# Mutations in a minibinder designed against a YCII-related protein

The target was a YCII-related domain-containing protein from Bacteroidota.

Target sequence: MKKTIVTRHRVGNFDTWLKGHQDRLDIFGPAMSGLKTFQDANDPNSVVMVIEVTDMDKFEAILKDPSNDTLKKKHTVLEPITLSMQVEP

Starting minibinder: SLEEQAEILEREIAALEEEKERTLEEAKAQGASDEDLRAIRMAFLRELAPLWSRLIKVEERIANQ

Folding the sequences together gives this model.
Amino acid sequence: MKKTIVTRHRVGNFDTWLKGHQDRLDIFGPAMSGLKTFQDANDPNSVVMVIEVTDMDKFEAILKDPSNDTLKKKHTVLEPITLSMQVEP
Amino acid sequence: SLEEQAEILEREIAALEEEKERTLEEAKAQGASDEDLRAIRMAFLRELAPLWSRLIKVEERIANQ
């Protein structure tokens, strides 16, 4: 079942983080059909991703996999990462 | 030394990244699909990740000297 999920977090270096785009596509690819990446209009180190999730269980497993923590550090991802789920009014 | 450990890890990472790029280039020349290319990138990611983890830890220790 498809769900649109929105994430937001800060980064230590935007250019470094952006170079990780292919890694994010590869890692999350089994669980998603699309990824759009945004930079906050007023804070260049605040980023948003809009993700079309096709398998929520796989998506959660990937998010919680500690082997991906190294990649987050490499791409300068800063906690907290906020996650917003699509809701139906 | 910590600086020597970092240099060794950086060389190993660079070598593996060069091998990845050659492997991807050869695969593209052979008509590899996007799925095949992803599989290659994921295999190299598994090899690179522990090296990145070790380098990050070494760099943190250098910063804390």

All structures and binding effects described here were computed, and none was measured.

## R41K

Binder Arg41, on helix 2, lay against target Gln22 and formed a salt bridge with target Asp26. With lysine in its place, the variant was predicted to bind far more weakly. No reliable pose emerged. Since lysine kept the charge, the reach or hydrogen-bonding geometry of arginine's guanidinium group probably mattered.

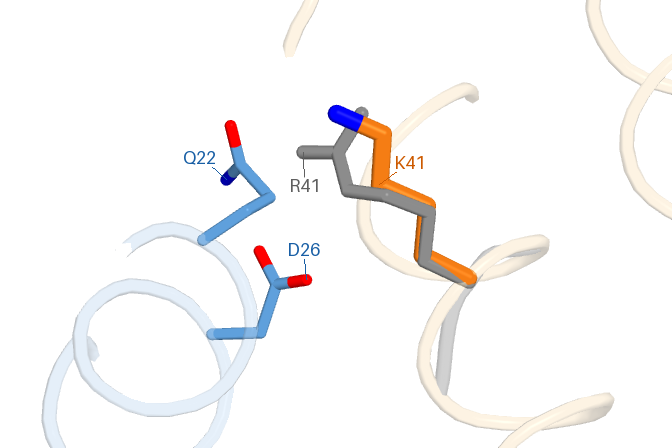
R41K laid onto the earlier design's pose, with the old side chain gray, the new one orange, and target Gln22 and Asp26 blue. In every panel, a dashed line is a polar contact in that particular model; a bond that most other predictions lack is treated as absent in the text.

## W52Y

Tyrosine replaced binder Trp52, which rested against target Leu71 and Lys74 farther along helix 2. Predicted affinity decreased sharply. The binder could not be placed with confidence, leaving no contacts to explain the loss.

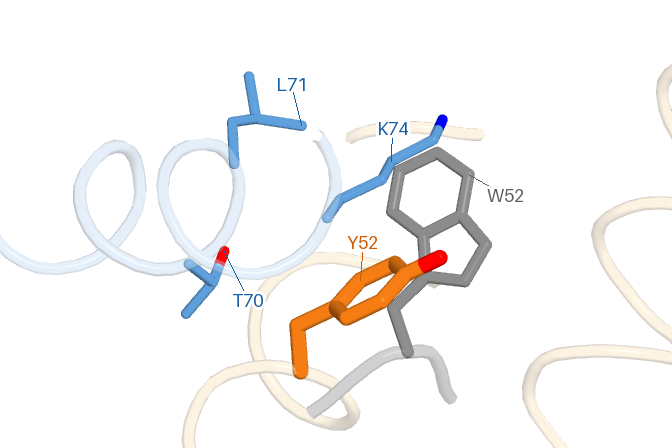
W52Y beside target Thr70, Leu71 and Lys74.

## A49T+S53A

This variant changed binder Ala49 and Ser53, two helix 2 residues that only grazed target Thr70. It was predicted to bind more tightly and became the best design so far. Thr49 now sat against target Thr70, while Ala53 remained marginal. The larger threonine may have filled a gap, although neither mutation was tested alone.

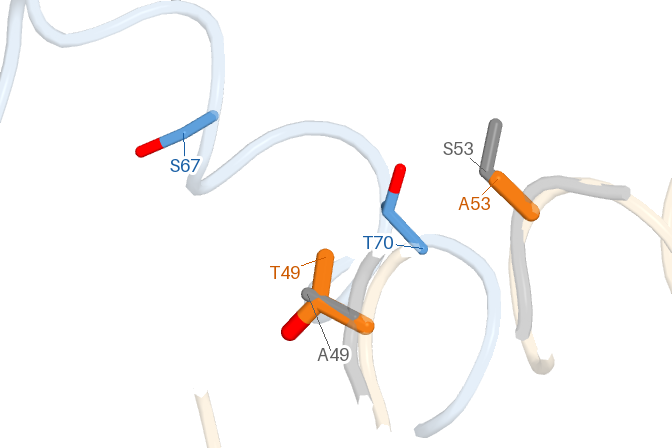
A49T+S53A with target Ser67 and Thr70.

## L45F

Binder Leu45, in the middle of helix 2, touched target Ile27 and Leu71 before its mutation to phenylalanine. The modelled interface deteriorated relative to the best design so far. Phe45 kept both partners, and both it and binder Thr49 reached target Ser67. The added contacts did not explain the decline, though the rigid ring may have fitted this hydrophobic patch less comfortably.

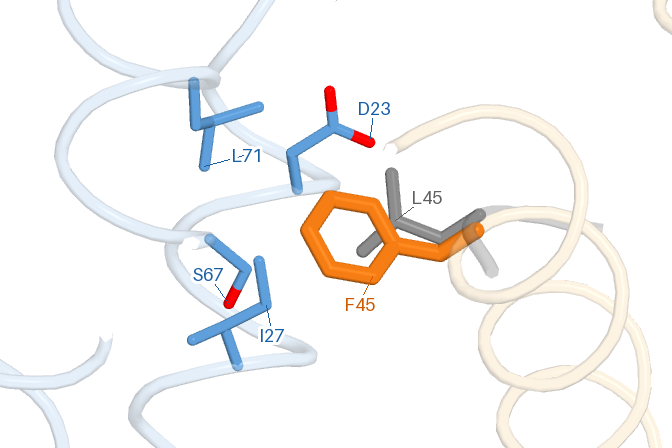
L45F among target Asp23, Ile27, Ser67 and Leu71.

## R41F+E60R

Phenylalanine replaced binder Arg41, the partner of target Gln22 and Asp26, and arginine replaced Glu60, which brushed target Lys73 near the end of helix 2. The pair was predicted to be severely damaging, and no dependable complex was obtained. Losing the salt bridge to Asp26 was a plausible cause, but a positive charge near Lys73 could also have contributed.

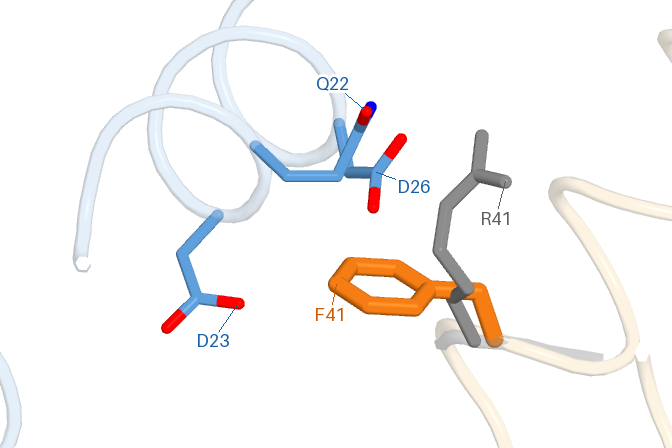
R41F laid onto the earlier design's pose, with target Gln22, Asp23 and Asp26.

## R38H+W52F

Binder Arg38, early in helix 2, hydrogen-bonded to the backbone of target Asp26 and leaned on that residue and Pro30. It became histidine, while Trp52, next to target Leu71 and Lys74, became phenylalanine. Predicted affinity decreased greatly, and the binder's position was uncertain. Smaller side chains at both ends of the interface may have loosened it, but their effects could not be separated.

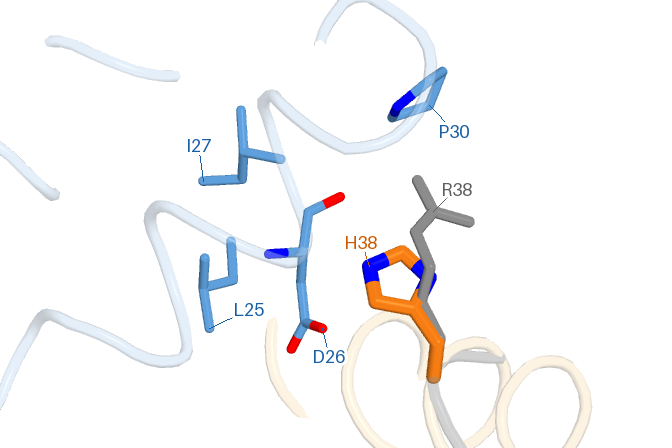
R38H laid onto the earlier design's pose, near target Leu25, Asp26, Ile27 and Pro30.

## L45I+A53I

Isoleucine replaced both binder Leu45, which contacted target Ile27 and Leu71, and Ala53, which scarcely reached target Thr70. This variant was predicted to bind much more weakly. It had no well-defined pose. A side chain branching close to the backbone may have fitted poorly at position 45, or extra bulk at 53 may have crowded the target.

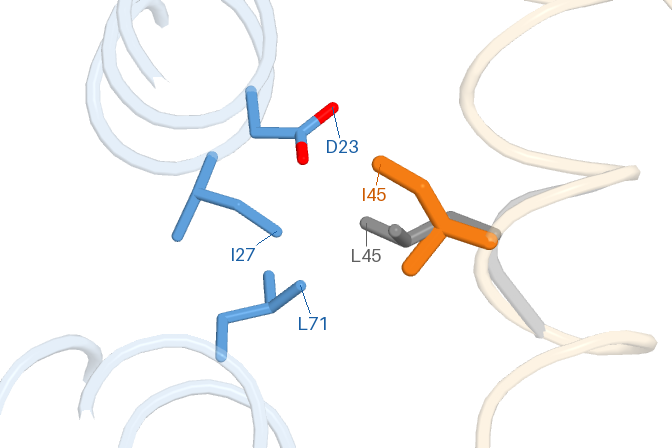
L45I facing target Asp23, Ile27 and Leu71.

## M42F+T49L

On helix 2, binder Met42 lay against target Asp26 and Ile27, and Thr49 against target Thr70. When they became phenylalanine and leucine, the modelled interface deteriorated badly. No trustworthy arrangement remained. Either bulkier side chain might have kept the helix from seating closely.

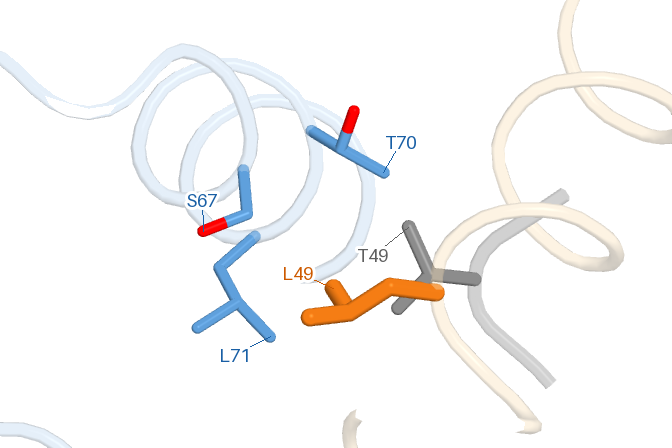
T49L near target Ser67, Thr70 and Leu71.

## W52D

Aspartate replaced binder Trp52, whose ring contacted target Leu71 and Lys74. The mutation was predicted to be advantageous and joined A49T+S53A in the best design so far. Asp52 gave up Leu71 but stayed against Lys74 and formed a salt bridge with it, as did binder Glu17 from helix 1. Pairing this lysine with carboxylates apparently outweighed the lost hydrophobic contact.

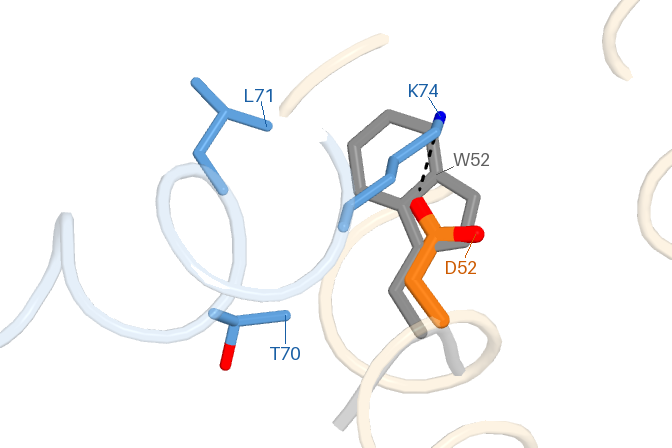
W52D beside target Thr70, Leu71 and Lys74.

## L45S

Binder Leu45, which spanned target Ile27 and Leu71, was mutated to serine. A large decrease in predicted affinity followed. Ser45 hardly reached Leu71, and binder Met42 also lost its contact with Ile27. The small polar side chain probably left the target's hydrophobic patch poorly covered.

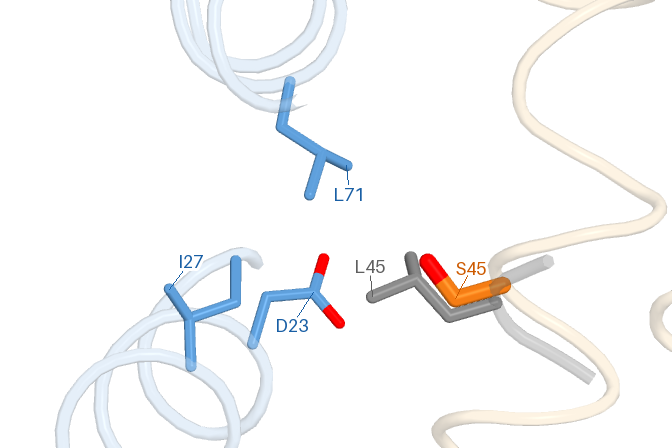
L45S facing target Asp23, Ile27 and Leu71.

## E12Q+D52Y

Glutamine replaced binder Glu12, a helix 1 residue without lasting target contact, and tyrosine replaced Asp52, the partner of target Lys74. The variant was predicted to bind more weakly. Gln12 made no stable contact, while Tyr52 touched target Leu71 and Lys74. The salt bridges from binder positions 17 and 52 both disappeared, which likely accounted for the decline.

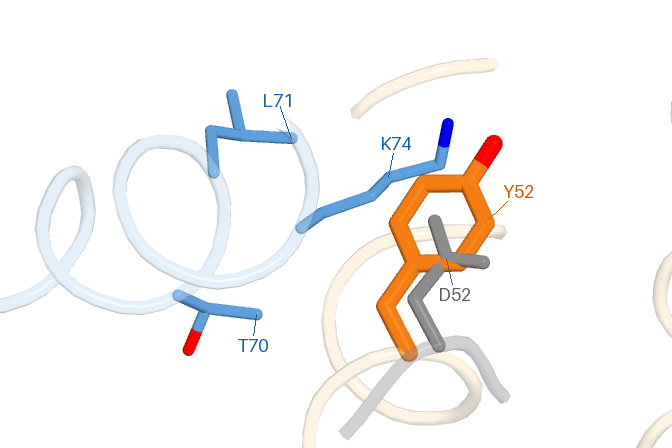
D52Y with target Thr70, Leu71 and Lys74.

## I56L

Binder Ile56, which rested on target Lys73 late in helix 2, became leucine. The mutation was predicted to be tolerated, with no clear gain, and was not carried forward. Leu56 contacted target Lys74 as well as Lys73. Either aliphatic side chain seemed adequate against the hydrocarbon portion of lysine.

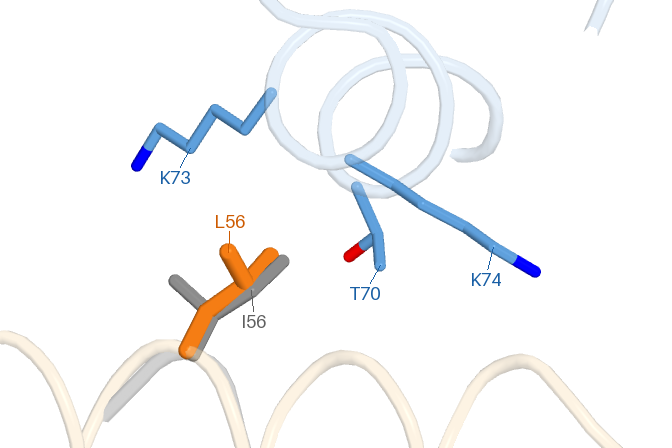
I56L near target Thr70, Lys73 and Lys74.

## D52L

Leucine replaced binder Asp52, which was paired with target Lys74. Predicted affinity decreased. Leu52 still touched the lysine but could not form a salt bridge, suggesting that charge mattered here beyond simple contact.

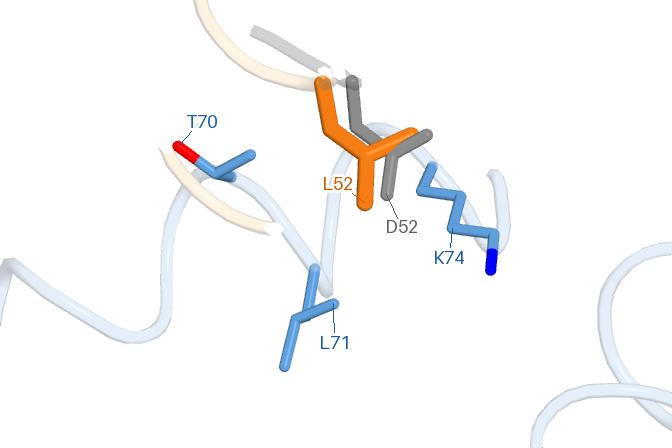
D52L beside target Thr70, Leu71 and Lys74.

## R54E

This mutation reversed the charge of binder Arg54, a helix 2 residue with no persistent target contact. Predicted affinity was essentially unchanged, and the best design so far kept arginine. Glu54 did not engage the target either, which probably explained the indifference.

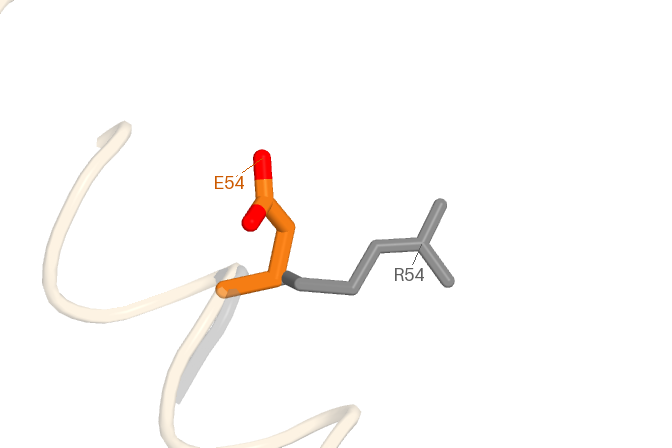
R54E, with no target residue close enough to draw.

## A39I+D52W

Binder Ala39, on helix 2 but without a steady target partner, became isoleucine, and Asp52, paired with target Lys74, reverted to tryptophan. The combination was predicted to be damaging. Ile39 found no partner. Trp52 again contacted target Leu71 and Lys74, but the salt bridges from positions 17 and 52 were lost, the likely reason for the decline.

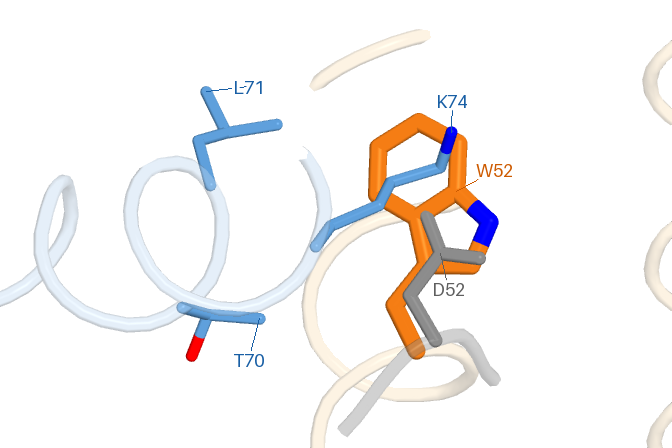
D52W with target Thr70, Leu71 and Lys74.

## D52E+K57D

Binder Asp52, bridged to target Lys74, was lengthened to glutamate, while Lys57, a helix 2 residue lacking stable target contact, became aspartate. The variant was predicted to bind more weakly. Glu52 kept the salt bridge and Asp57 stayed unengaged, so the contacts did not explain the result, and neither mutation could be singled out.

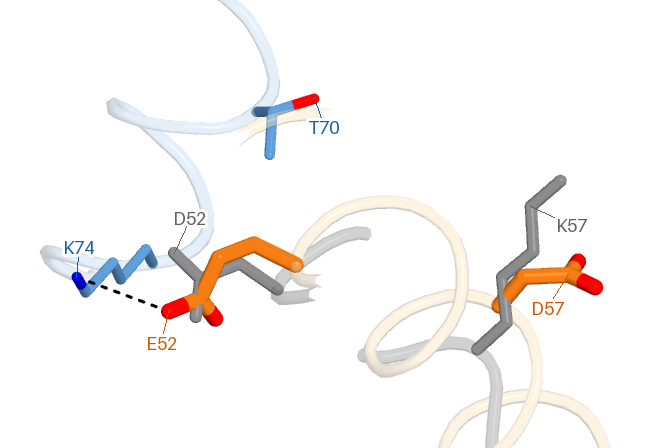
D52E+K57D with target Thr70 and Lys74.

## R38H

Histidine replaced binder Arg38, which touched target Asp26 and Pro30 and hydrogen-bonded to the Asp26 backbone. The modelled interface deteriorated. His38 remained against Asp26 but lost Pro30 and the hydrogen bond, perhaps because of its shorter reach.

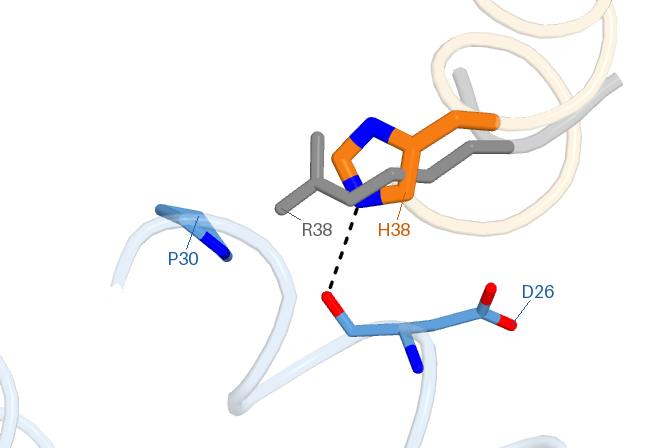
R38H beside target Asp26 and Pro30.

## E17Q+R38H

Binder Glu17, salt-bridged to target Lys74, became glutamine, and Arg38, against target Asp26 and Pro30, became histidine. Predicted affinity decreased steeply. His38 lost Pro30 but this time kept the backbone hydrogen bond, while neutral Gln17 only skimmed Lys74. The larger loss than with R38H alone suggested that the Glu17 salt bridge contributed.

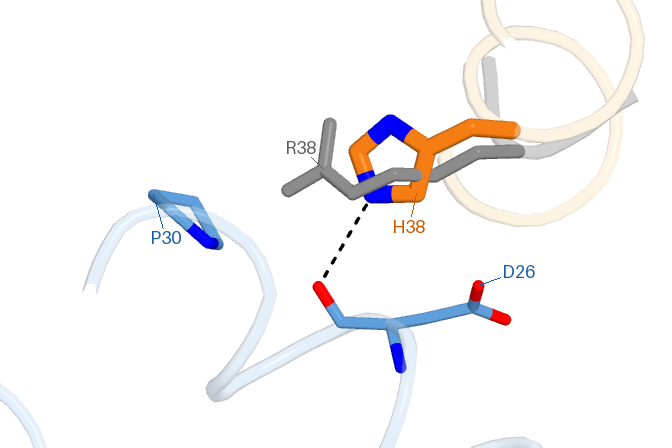
R38H in the double mutant, with target Asp26 and Pro30.

## E47K

Lysine replaced binder Glu47, a helix 2 residue that made no sustained target contact. The mutation was predicted to be neutral and was not retained. Lys47 likewise found no partner, so its charge probably had little bearing on the interface.

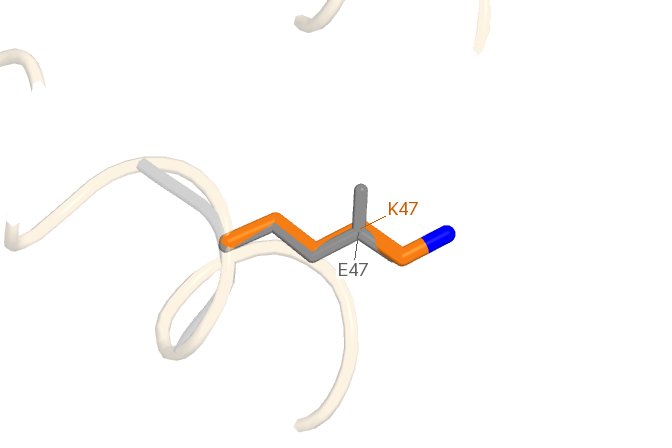
E47K, with no target residue near enough to draw.

## A49T+W52D+S53A and what the predictions favored

The best design overall carried A49T+W52D+S53A. It was predicted to bind far more tightly than the starting design, with a confidently modelled interface.

Final sequence: SLEEQAEILEREIAALEEEKERTLEEAKAQGASDEDLRAIRMAFLRELTPLDARLIKVEERIANQ

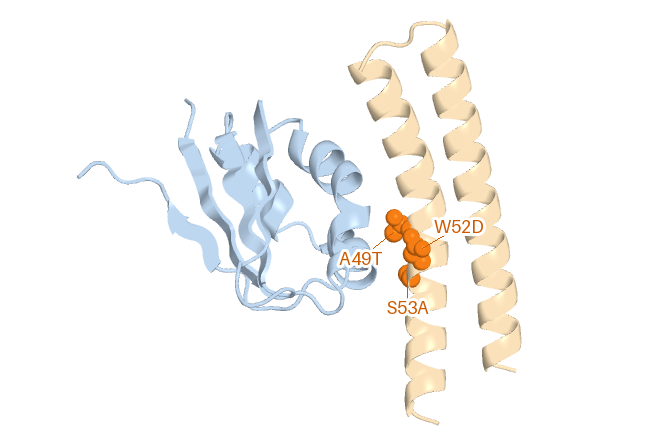
The final complex, with the target pale blue, the binder pale orange, and side chains that differ from the start as orange spheres.

The predictions favored a helix 2 face that ran from positive through hydrophobic to negative. Binder Arg38 and Arg41 engaged target Asp26 through its backbone and side chain, respectively. Binder Met42 and Leu45 covered the patch formed by target Ile27 and Leu71, and Thr49, introduced together with Ala53, met target Thr70. Binder Asp52 and, from helix 1, Glu17 paired with target Lys74, while either isoleucine or leucine at 56 suited target Lys73.

The predictions argued against histidine at 38, lysine at 41, phenylalanine or serine at 45, and uncharged side chains in place of Asp52. Glutamine at 17, isoleucine at 45, glutamate at 52, phenylalanine at 41 and bulkier residues at 42, 49 and 53 also fared poorly, but were tested only alongside other mutations. Charge reversals at 47 and 54, outside the contact surface, made little predicted difference.